Biochemist: The target is the phosphocarrier protein HPr from Pseudomonadota: MIKKKLTITNQLGLHARASMKLHDLANRFESRVNIQTSTTCIDAKDILEIMSLAASKGSDITLTCDGPDEKSAINDISRLIENKFDEE

The starting nanobody, numbered sequentially along its chain, is: QVQLQESGGGLVQPGGSLRLSCAASGSISGIDLFGWYRQDPGKGRELVALIFGNGITGYAGSVKGRFTISRDNAKNTVYLEMSSLKPEDTAVYYCNAELLLSPRKLEIFWGQGTQVTVSS

Predicted starting complex, target first:
Amino acid sequence: MIKKKLTITNQLGLHARASMKLHDLANRFESRVNIQTSTTCIDAKDILEIMSLAASKGSDITLTCDGPDEKSAINDISRLIENKFDEE
Amino acid sequence: QVQLQESGGGLVQPGGSLRLSCAASGSISGIDLFGWYRQDPGKGRELVALIFGNGITGYAGSVKGRFTISRDNAKNTVYLEMSSLKPEDTAVYYCNAELLLSPRKLEIFWGQGTQVTVSS
Repeated sequence: MIKKKLTITNQLGLHARASMKLHDLANRFESRVNIQTSTTCIDAKDILEIMSLAASKGSDITLTCDGPDEKSAINDISRLIENKFDEE
Repeated sequence: QVQLQESGGGLVQPGGSLRLSCAASGSISGIDLFGWYRQDPGKGRELVALIFGNGITGYAGSVKGRFTISRDNAKNTVYLEMSSLKPEDTAVYYCNAELLLSPRKLEIFWGQGTQVTVSS
């Protein structure tokens, strides 16, 4: 299990298109992928849960990957978030 | 500007079915996401179901297997088919839409809501 703290930095946060990119990437891995805020923990493989998170620019999150490919998952998913979902 | 209008709410017995409609005032082919939310008095809105422009759908765990979201672009309408209704499904249901205008500009549209009451 690997955890990494990240901050949402893209202007629009986890809007529909960013959320779909996160969902699609998370579903490429066998590991469990969770995102936690101060109030909520969601499964990043469930698109409705991602949208329910409603994380905006400036939100601090904890990414957790746990499974056989957890190193690849944490690296690729954190890169997507750090690169502002390739939108900016 | 897109305007959304919900209809199809009403009073229904437990185990009953309803079909909610969300009519848009323009073409929905460019809308990135439609969602249905519900709200009990004094509480925040809960996302219940969503449908993306590419047809992918999502559902809250409390409604999986009972609710189905769909869209009809020819009628500019999004539907929520609700079956096996329970008293805890009682709420005002709101239709919601997202349209991405640019990487930095998002438009969000809400309907005025339709009441669903599930009671004996």

Structural biologist: All the structures and outcomes here are computational predictions, judged at the interface rather than measured.

Biochemist: What does Arg104His, in the nanobody's CDR3, do?

Structural biologist: Predicted binding is essentially unchanged, so the starting design remains the baseline. Arg104 lies against HPr's Gln11 and forms a salt bridge with its Glu88. Histidine touches both but loses the bridge, which suggests this charge pair contributes little.

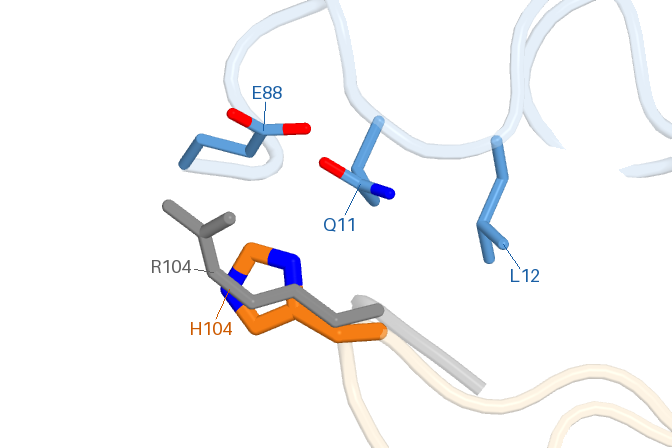
Arg104His beside HPr's Gln11, Leu12 and Glu88, with the old side chain gray, the new one orange and target residues blue. Only one of the repeated predictions is pictured each time, with dashes for its possible hydrogen bonds; a bond that most other predictions lack is treated as absent in the text.

Biochemist: And Leu50Phe, in CDR2?

Structural biologist: That mutant is far inferior by the score. Leu50 rests on Leu48 and Met51, a hydrophobic patch on an HPr helix, and with phenylalanine no reliable complex emerges. The ring is hydrophobic too, so size or shape is the likely problem.

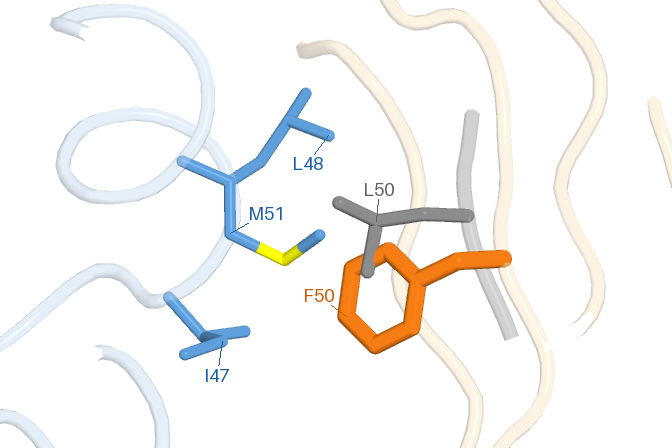
Leu50Phe with HPr's Ile47, Leu48 and Met51.

Biochemist: What about Leu50Met together with Pro103Val in CDR3?

Structural biologist: Predicted binding is much weaker. Met50 still meets HPr's Leu48 and Met51, and Val103, like the proline, only grazes the target's loops. HPr's Met51 loses the nanobody's framework Leu47 and picks up its Phe52. These modest changes don't explain the drop, and neither mutation can be singled out.

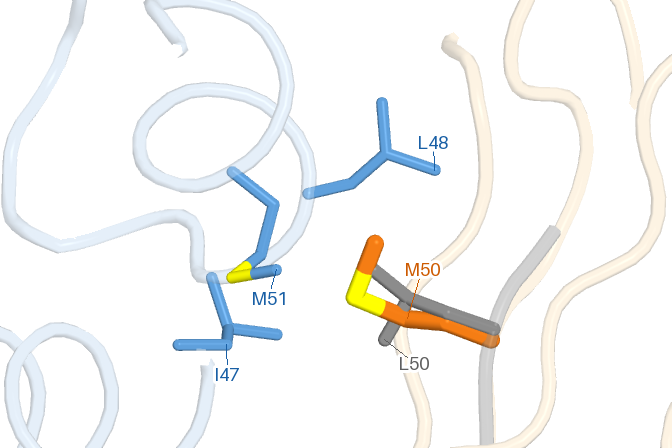
Leu50Met with HPr's Ile47, Leu48 and Met51.

Biochemist: How does Asp32Ile fare in CDR1?

Structural biologist: It is inferior by the score. Asp32 forms a salt bridge with HPr's helical Arg17, whereas isoleucine sits against the neighboring Ala16. The nanobody's Leu33 and Leu106 also lose HPr's Met51 and His15, respectively. New CDR3 contacts with the target's Glu87 and Glu88 apparently cannot compensate.

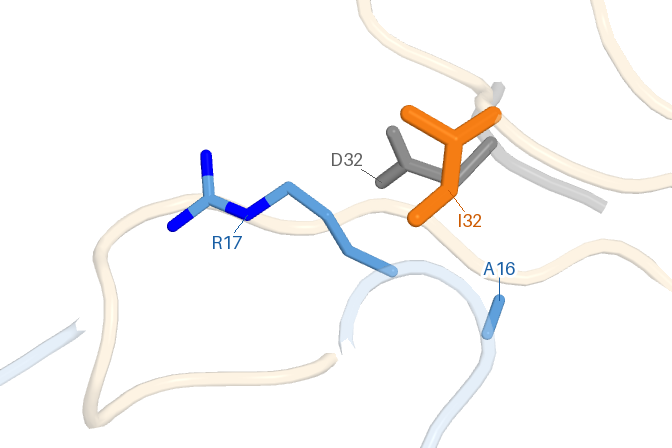
Asp32Ile with HPr's Ala16 and Arg17.

Biochemist: What happens with Leu99Arg in CDR3?

Structural biologist: Predicted binding is stronger, and this mutant becomes the baseline. Neither side chain makes a lasting contact with HPr. However, the nanobody's adjacent Glu98, which hydrogen-bonds to the backbone of HPr's Ala16, now packs against that residue too. The benefit may be indirect, through the loop's conformation.

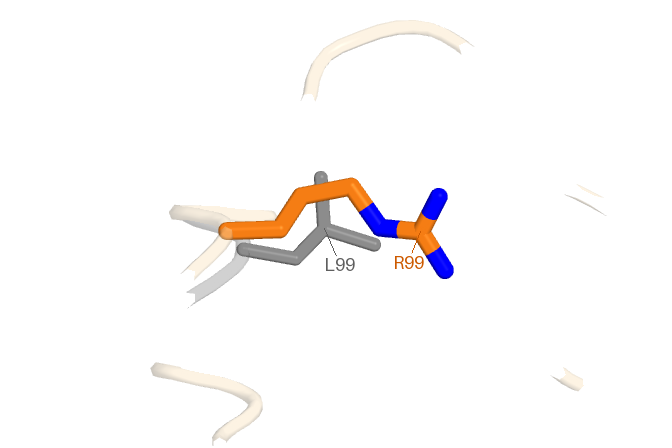
Leu99Arg, with no target residue near enough to be drawn.

Biochemist: And Gly58Glu in CDR2?

Structural biologist: By the score, it is far inferior. Gly58 just brushes HPr's Ile47 and Leu48, and the mutant has no dependable binding pose. Glutamate would put bulk and charge beside that hydrophobic surface, near the target's acidic Asp46, and either could be unfavorable.

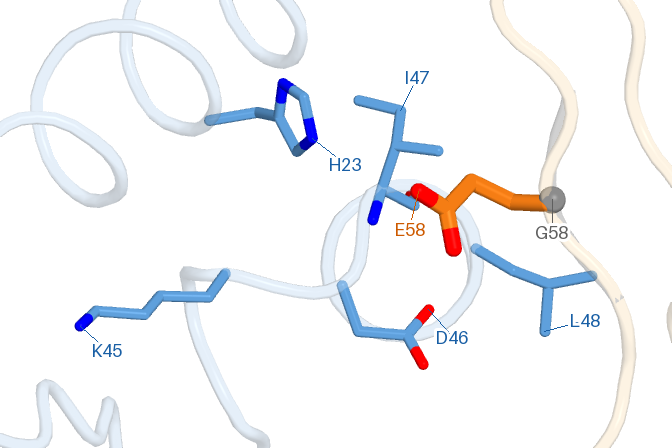
Gly58Glu laid onto the baseline's pose, with HPr's Asp46, Ile47 and Leu48 among the residues shown.

Biochemist: Does Pro103Ser change anything?

Structural biologist: Predicted binding stays about level, and the baseline keeps proline. Pro103 skims HPr's Gln11, Leu12 and Glu87, while serine settles against Glu87. This edge of the interface seems not to need proline's rigid ring.

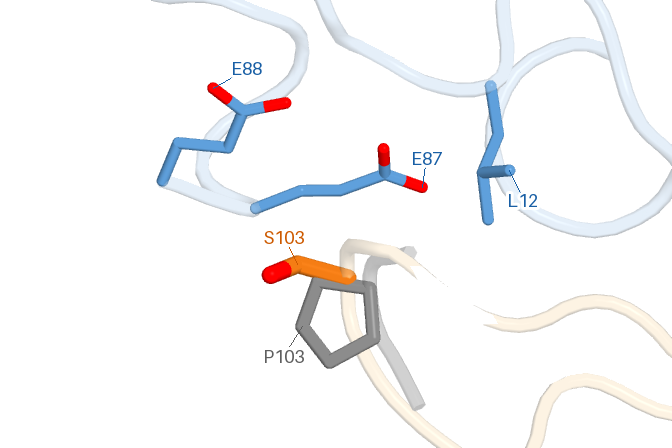
Pro103Ser with HPr's Leu12, Glu87 and Glu88.

Biochemist: What about Gly58Leu?

Structural biologist: Predicted binding is far weaker. Glycine's light touch on HPr's Ile47 and Leu48 again gives way to an uncertain pose. Since leucine is uncharged, charge alone cannot explain both results at this position. There is probably little room, or the nanobody needs glycine's backbone freedom.

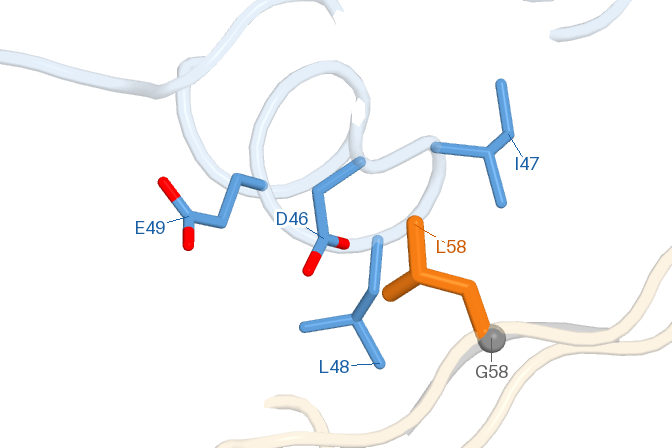
Gly58Leu laid onto the baseline's pose, with HPr's Asp46, Ile47, Leu48 and Glu49.

Biochemist: How do Phe52Met and Ile56Leu do together in CDR2?

Structural biologist: The pair is superior by the score, and both join the baseline. Met52 keeps phenylalanine's contacts with HPr's Ala16, Met20 and Ile47. Ile56 reaches only the target's Met20, but Leu56 extends to His23 and Ile47 as well. Flexible methionine and differently branched leucine may fit these helices more closely, though their contributions can't be separated.

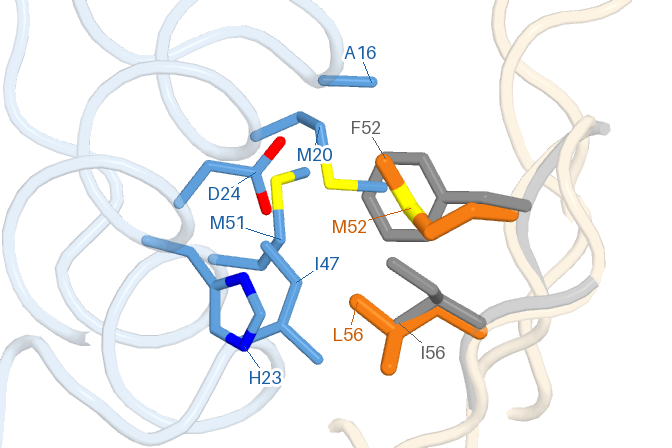
Phe52Met and Ile56Leu with HPr's Ala16, Met20, His23 and Ile47 among the residues shown.

Biochemist: And Pro103Ser on this baseline?

Structural biologist: Again there is no real difference by the score, so proline stays. Here Pro103 lies against HPr's Glu87, while serine only brushes it and nearby loop residues. The contact comes and goes without evident consequence.

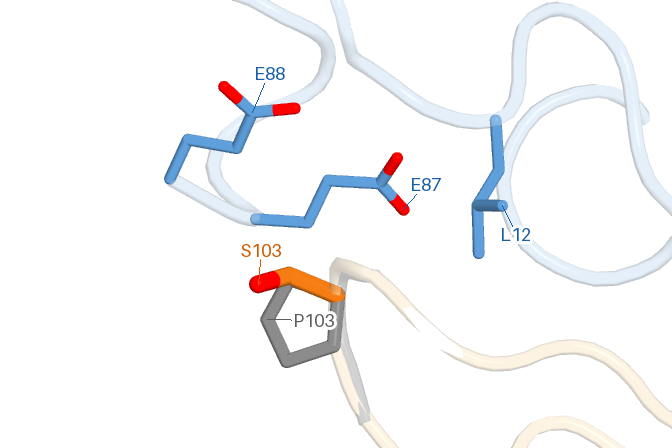
Pro103Ser with HPr's Leu12, Glu87 and Glu88.

Biochemist: What does Leu56Lys do?

Structural biologist: It makes predicted binding much weaker. Leucine's contacts with HPr's Met20, His23 and Ile47 are replaced by a salt bridge to its Asp24, with the lysine close to the like-charged Arg28. The pose shifts, and despite some new contacts, the nanobody's Asp32, Leu33 and Leu50 come off HPr's Arg17, Met51 and Leu48, respectively. The new bridge seems a poor trade for that packing.

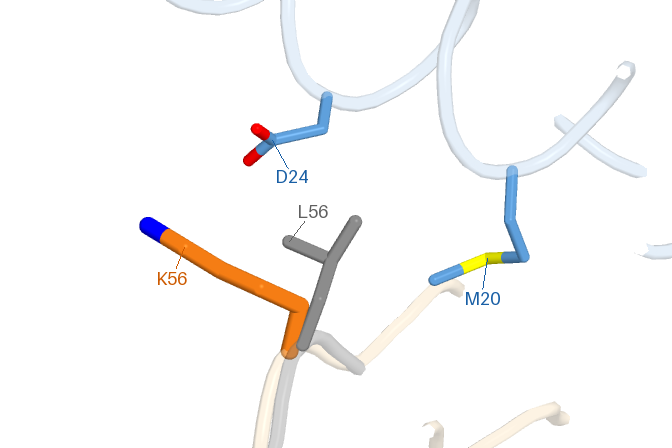
Leu56Lys with HPr's Met20 and Asp24, the old binder laid onto the new pose.

Biochemist: How about Asp32Tyr?

Structural biologist: Predicted binding is weaker. Tyrosine gives up the salt bridge to HPr's Arg17 and lies against its Met20, as does the nanobody's Asn54. Meanwhile, the nanobody's Leu33 leaves HPr's Met51, and its Glu98 stops packing against the target's His15 and Ala16. Both uncharged replacements point to a preference for an acid here.

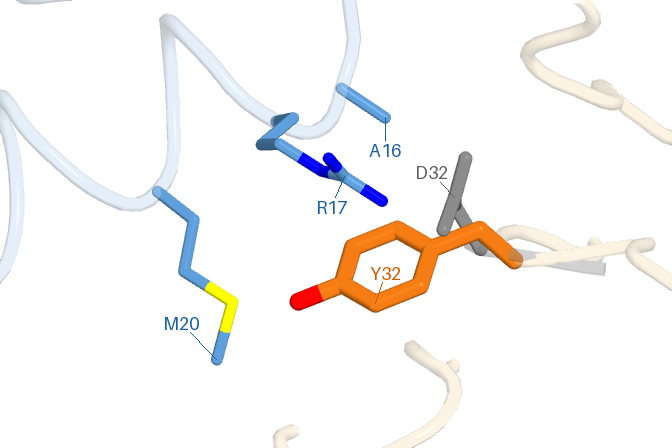
Asp32Tyr with HPr's Ala16, Arg17 and Met20.

Biochemist: And Leu50Arg?

Structural biologist: This mutant is far inferior by the score. In the baseline, Leu50 nestles against HPr's Ile47, Leu48 and Met51, whereas arginine yields no convincing pose. Burying a long, charged side chain against that nonpolar patch is probably costly.

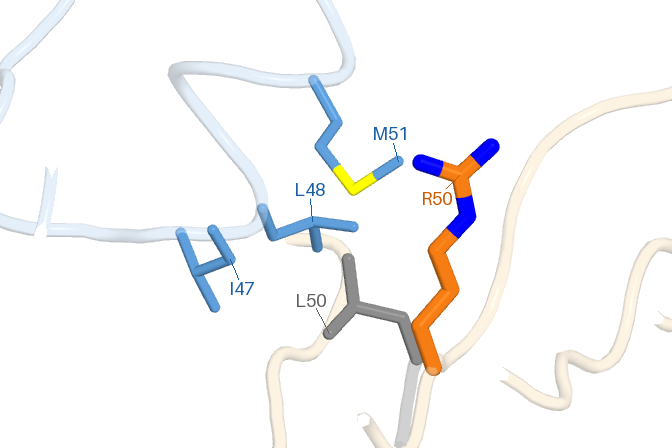
Leu50Arg with HPr's Ile47, Leu48 and Met51.

Biochemist: What comes of combining Asp32Glu and Leu33Met in CDR1 with Leu100Ala in CDR3?

Structural biologist: Predicted binding is stronger, and all three carry forward into the baseline. Glu32 preserves the salt bridge to HPr's Arg17 with a longer reach. Met33 sits more loosely than leucine on the target's Ala16 and Met51, and Ala100 only grazes the His15 and Arg17 that Leu100 rests on. Less crowding around the bridge might help, but the contacts don't establish why the trio gains or which mutation matters.

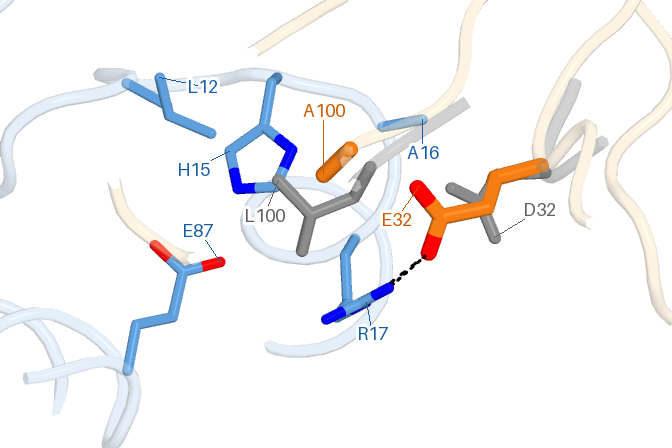
Leu100Ala and Asp32Glu with HPr's Leu12, His15, Ala16, Arg17 and Glu87.

Biochemist: What about Met52Phe and Leu56Asn, with Leu106Ser in CDR3?

Structural biologist: Together they are far inferior by the score. Phe52 keeps methionine's partners, but Asn56 holds only HPr's Met20, losing His23 and Ile47. Ser106 merely skims the target's Leu12 and His15, where leucine packs, and the nanobody's Leu50 loses HPr's Leu48. New hydrogen bonds form from CDR3 to the target's His15 and Arg17. They apparently don't offset replacing leucines with small polar residues, though no single mutation can be blamed.

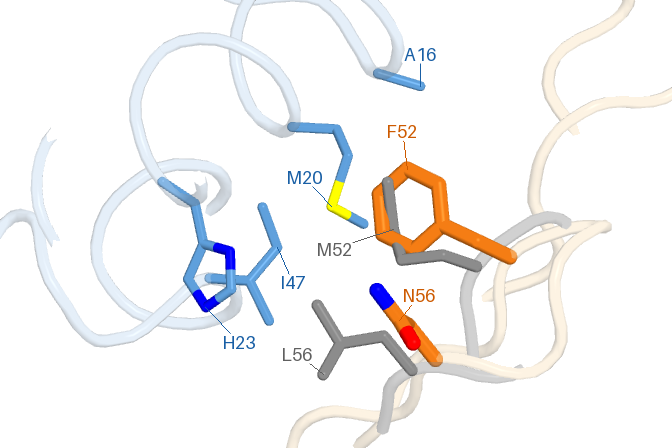
Met52Phe and Leu56Asn with HPr's Ala16, Met20, His23 and Ile47.

Biochemist: And Leu50Met, Leu56Arg and Gly58Pro, all in CDR2?

Structural biologist: Predicted binding comes out much weaker. Met50 loses HPr's Leu48, and Pro58 presses against its Ile47. Arg56 keeps the target's Met20, hydrogen-bonds to His23 and forms a salt bridge with Asp24, but leaves Ile47, as does the nanobody's Met52. The nanobody's Glu32 no longer packs against HPr's Arg17, and its framework Lys64 loses a salt bridge to HPr's Asp46. Any of the three could be responsible, but once more a bridge to Asp24 accompanies losses elsewhere.

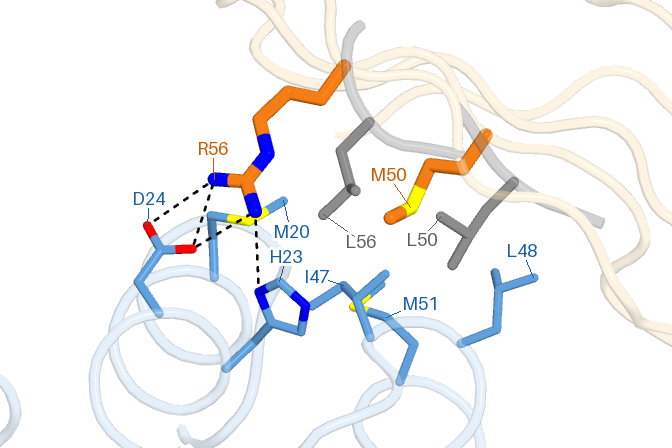
Leu56Arg and Leu50Met with HPr's Met20, His23, Asp24, Ile47, Leu48 and Met51.

Biochemist: How do Leu56Phe and Tyr59Arg in CDR2 fare with Ser102Gly in CDR3?

Structural biologist: The mutant is inferior by the score. Phe56 retains leucine's contacts with HPr's Met20, His23 and Ile47. Before and after, the nanobody's positions 59 and 102 only brush the target's Leu48 and Leu12, respectively. Its Pro103 loses HPr's Glu87, but that contact seems dispensable, so the contacts leave this decline unexplained.

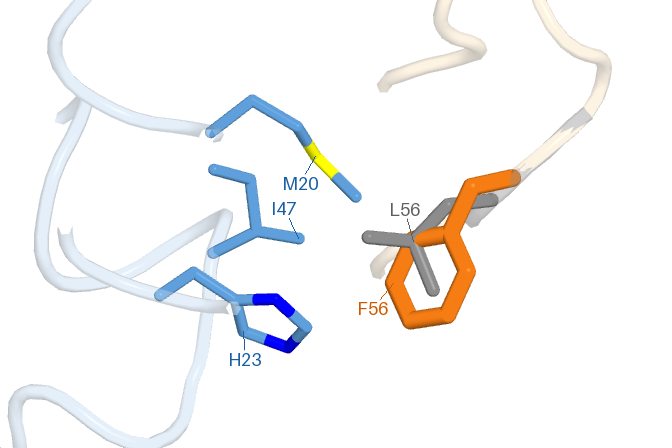
Leu56Phe with HPr's Met20, His23 and Ile47.

Biochemist: Which design is best overall?

Structural biologist: The baseline carrying Asp32Glu, Leu33Met, Phe52Met, Ile56Leu, Leu99Arg and Leu100Ala. Its modelled interface is confident, and its predicted binding is far stronger than the starting design's. Its sequence is: QVQLQESGGGLVQPGGSLRLSCAASGSISGIEMFGWYRQDPGKGRELVALIMGNGLTGYAGSVKGRFTISRDNAKNTVYLEMSSLKPEDTAVYYCNAERALSPRKLEIFWGQGTQVTVSS

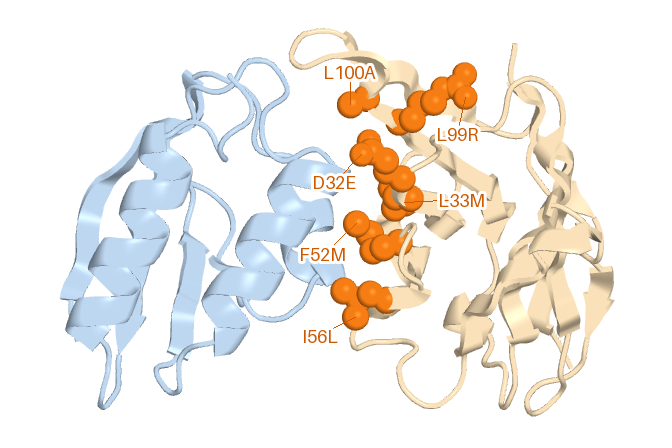
The whole final complex, with HPr pale blue, the nanobody pale orange and side chains that differ from the start as orange spheres.

Biochemist: So what does HPr want from a binder?

Structural biologist: The predictions favor medium-sized, nonaromatic hydrophobic side chains against its helices. The nanobody's Leu47 and Leu50 cover HPr's Leu48 and Met51, while its Met52 and Leu56 together cover the target's Ala16, Met20, His23 and Ile47. Glycine is favored at nanobody position 58, beside that core.

Around it, they favor an acid at nanobody position 32, facing HPr's Arg17. The best design also keeps Lys64 paired with HPr's Asp46, Glu98 bonded to the backbone of HPr's Ala16, and Leu106 against HPr's Leu12 and His15, though none is tested alone. In the nanobody's CDR3, Arg99 appears to help indirectly, and positions 103 and 104 tolerate serine and histidine, respectively.

The predictions argue against a ring or a charge at nanobody position 50, a bulky residue at 58, losing the acid at 32, and trading hydrophobic packing at 56 for a salt bridge to HPr's Asp24.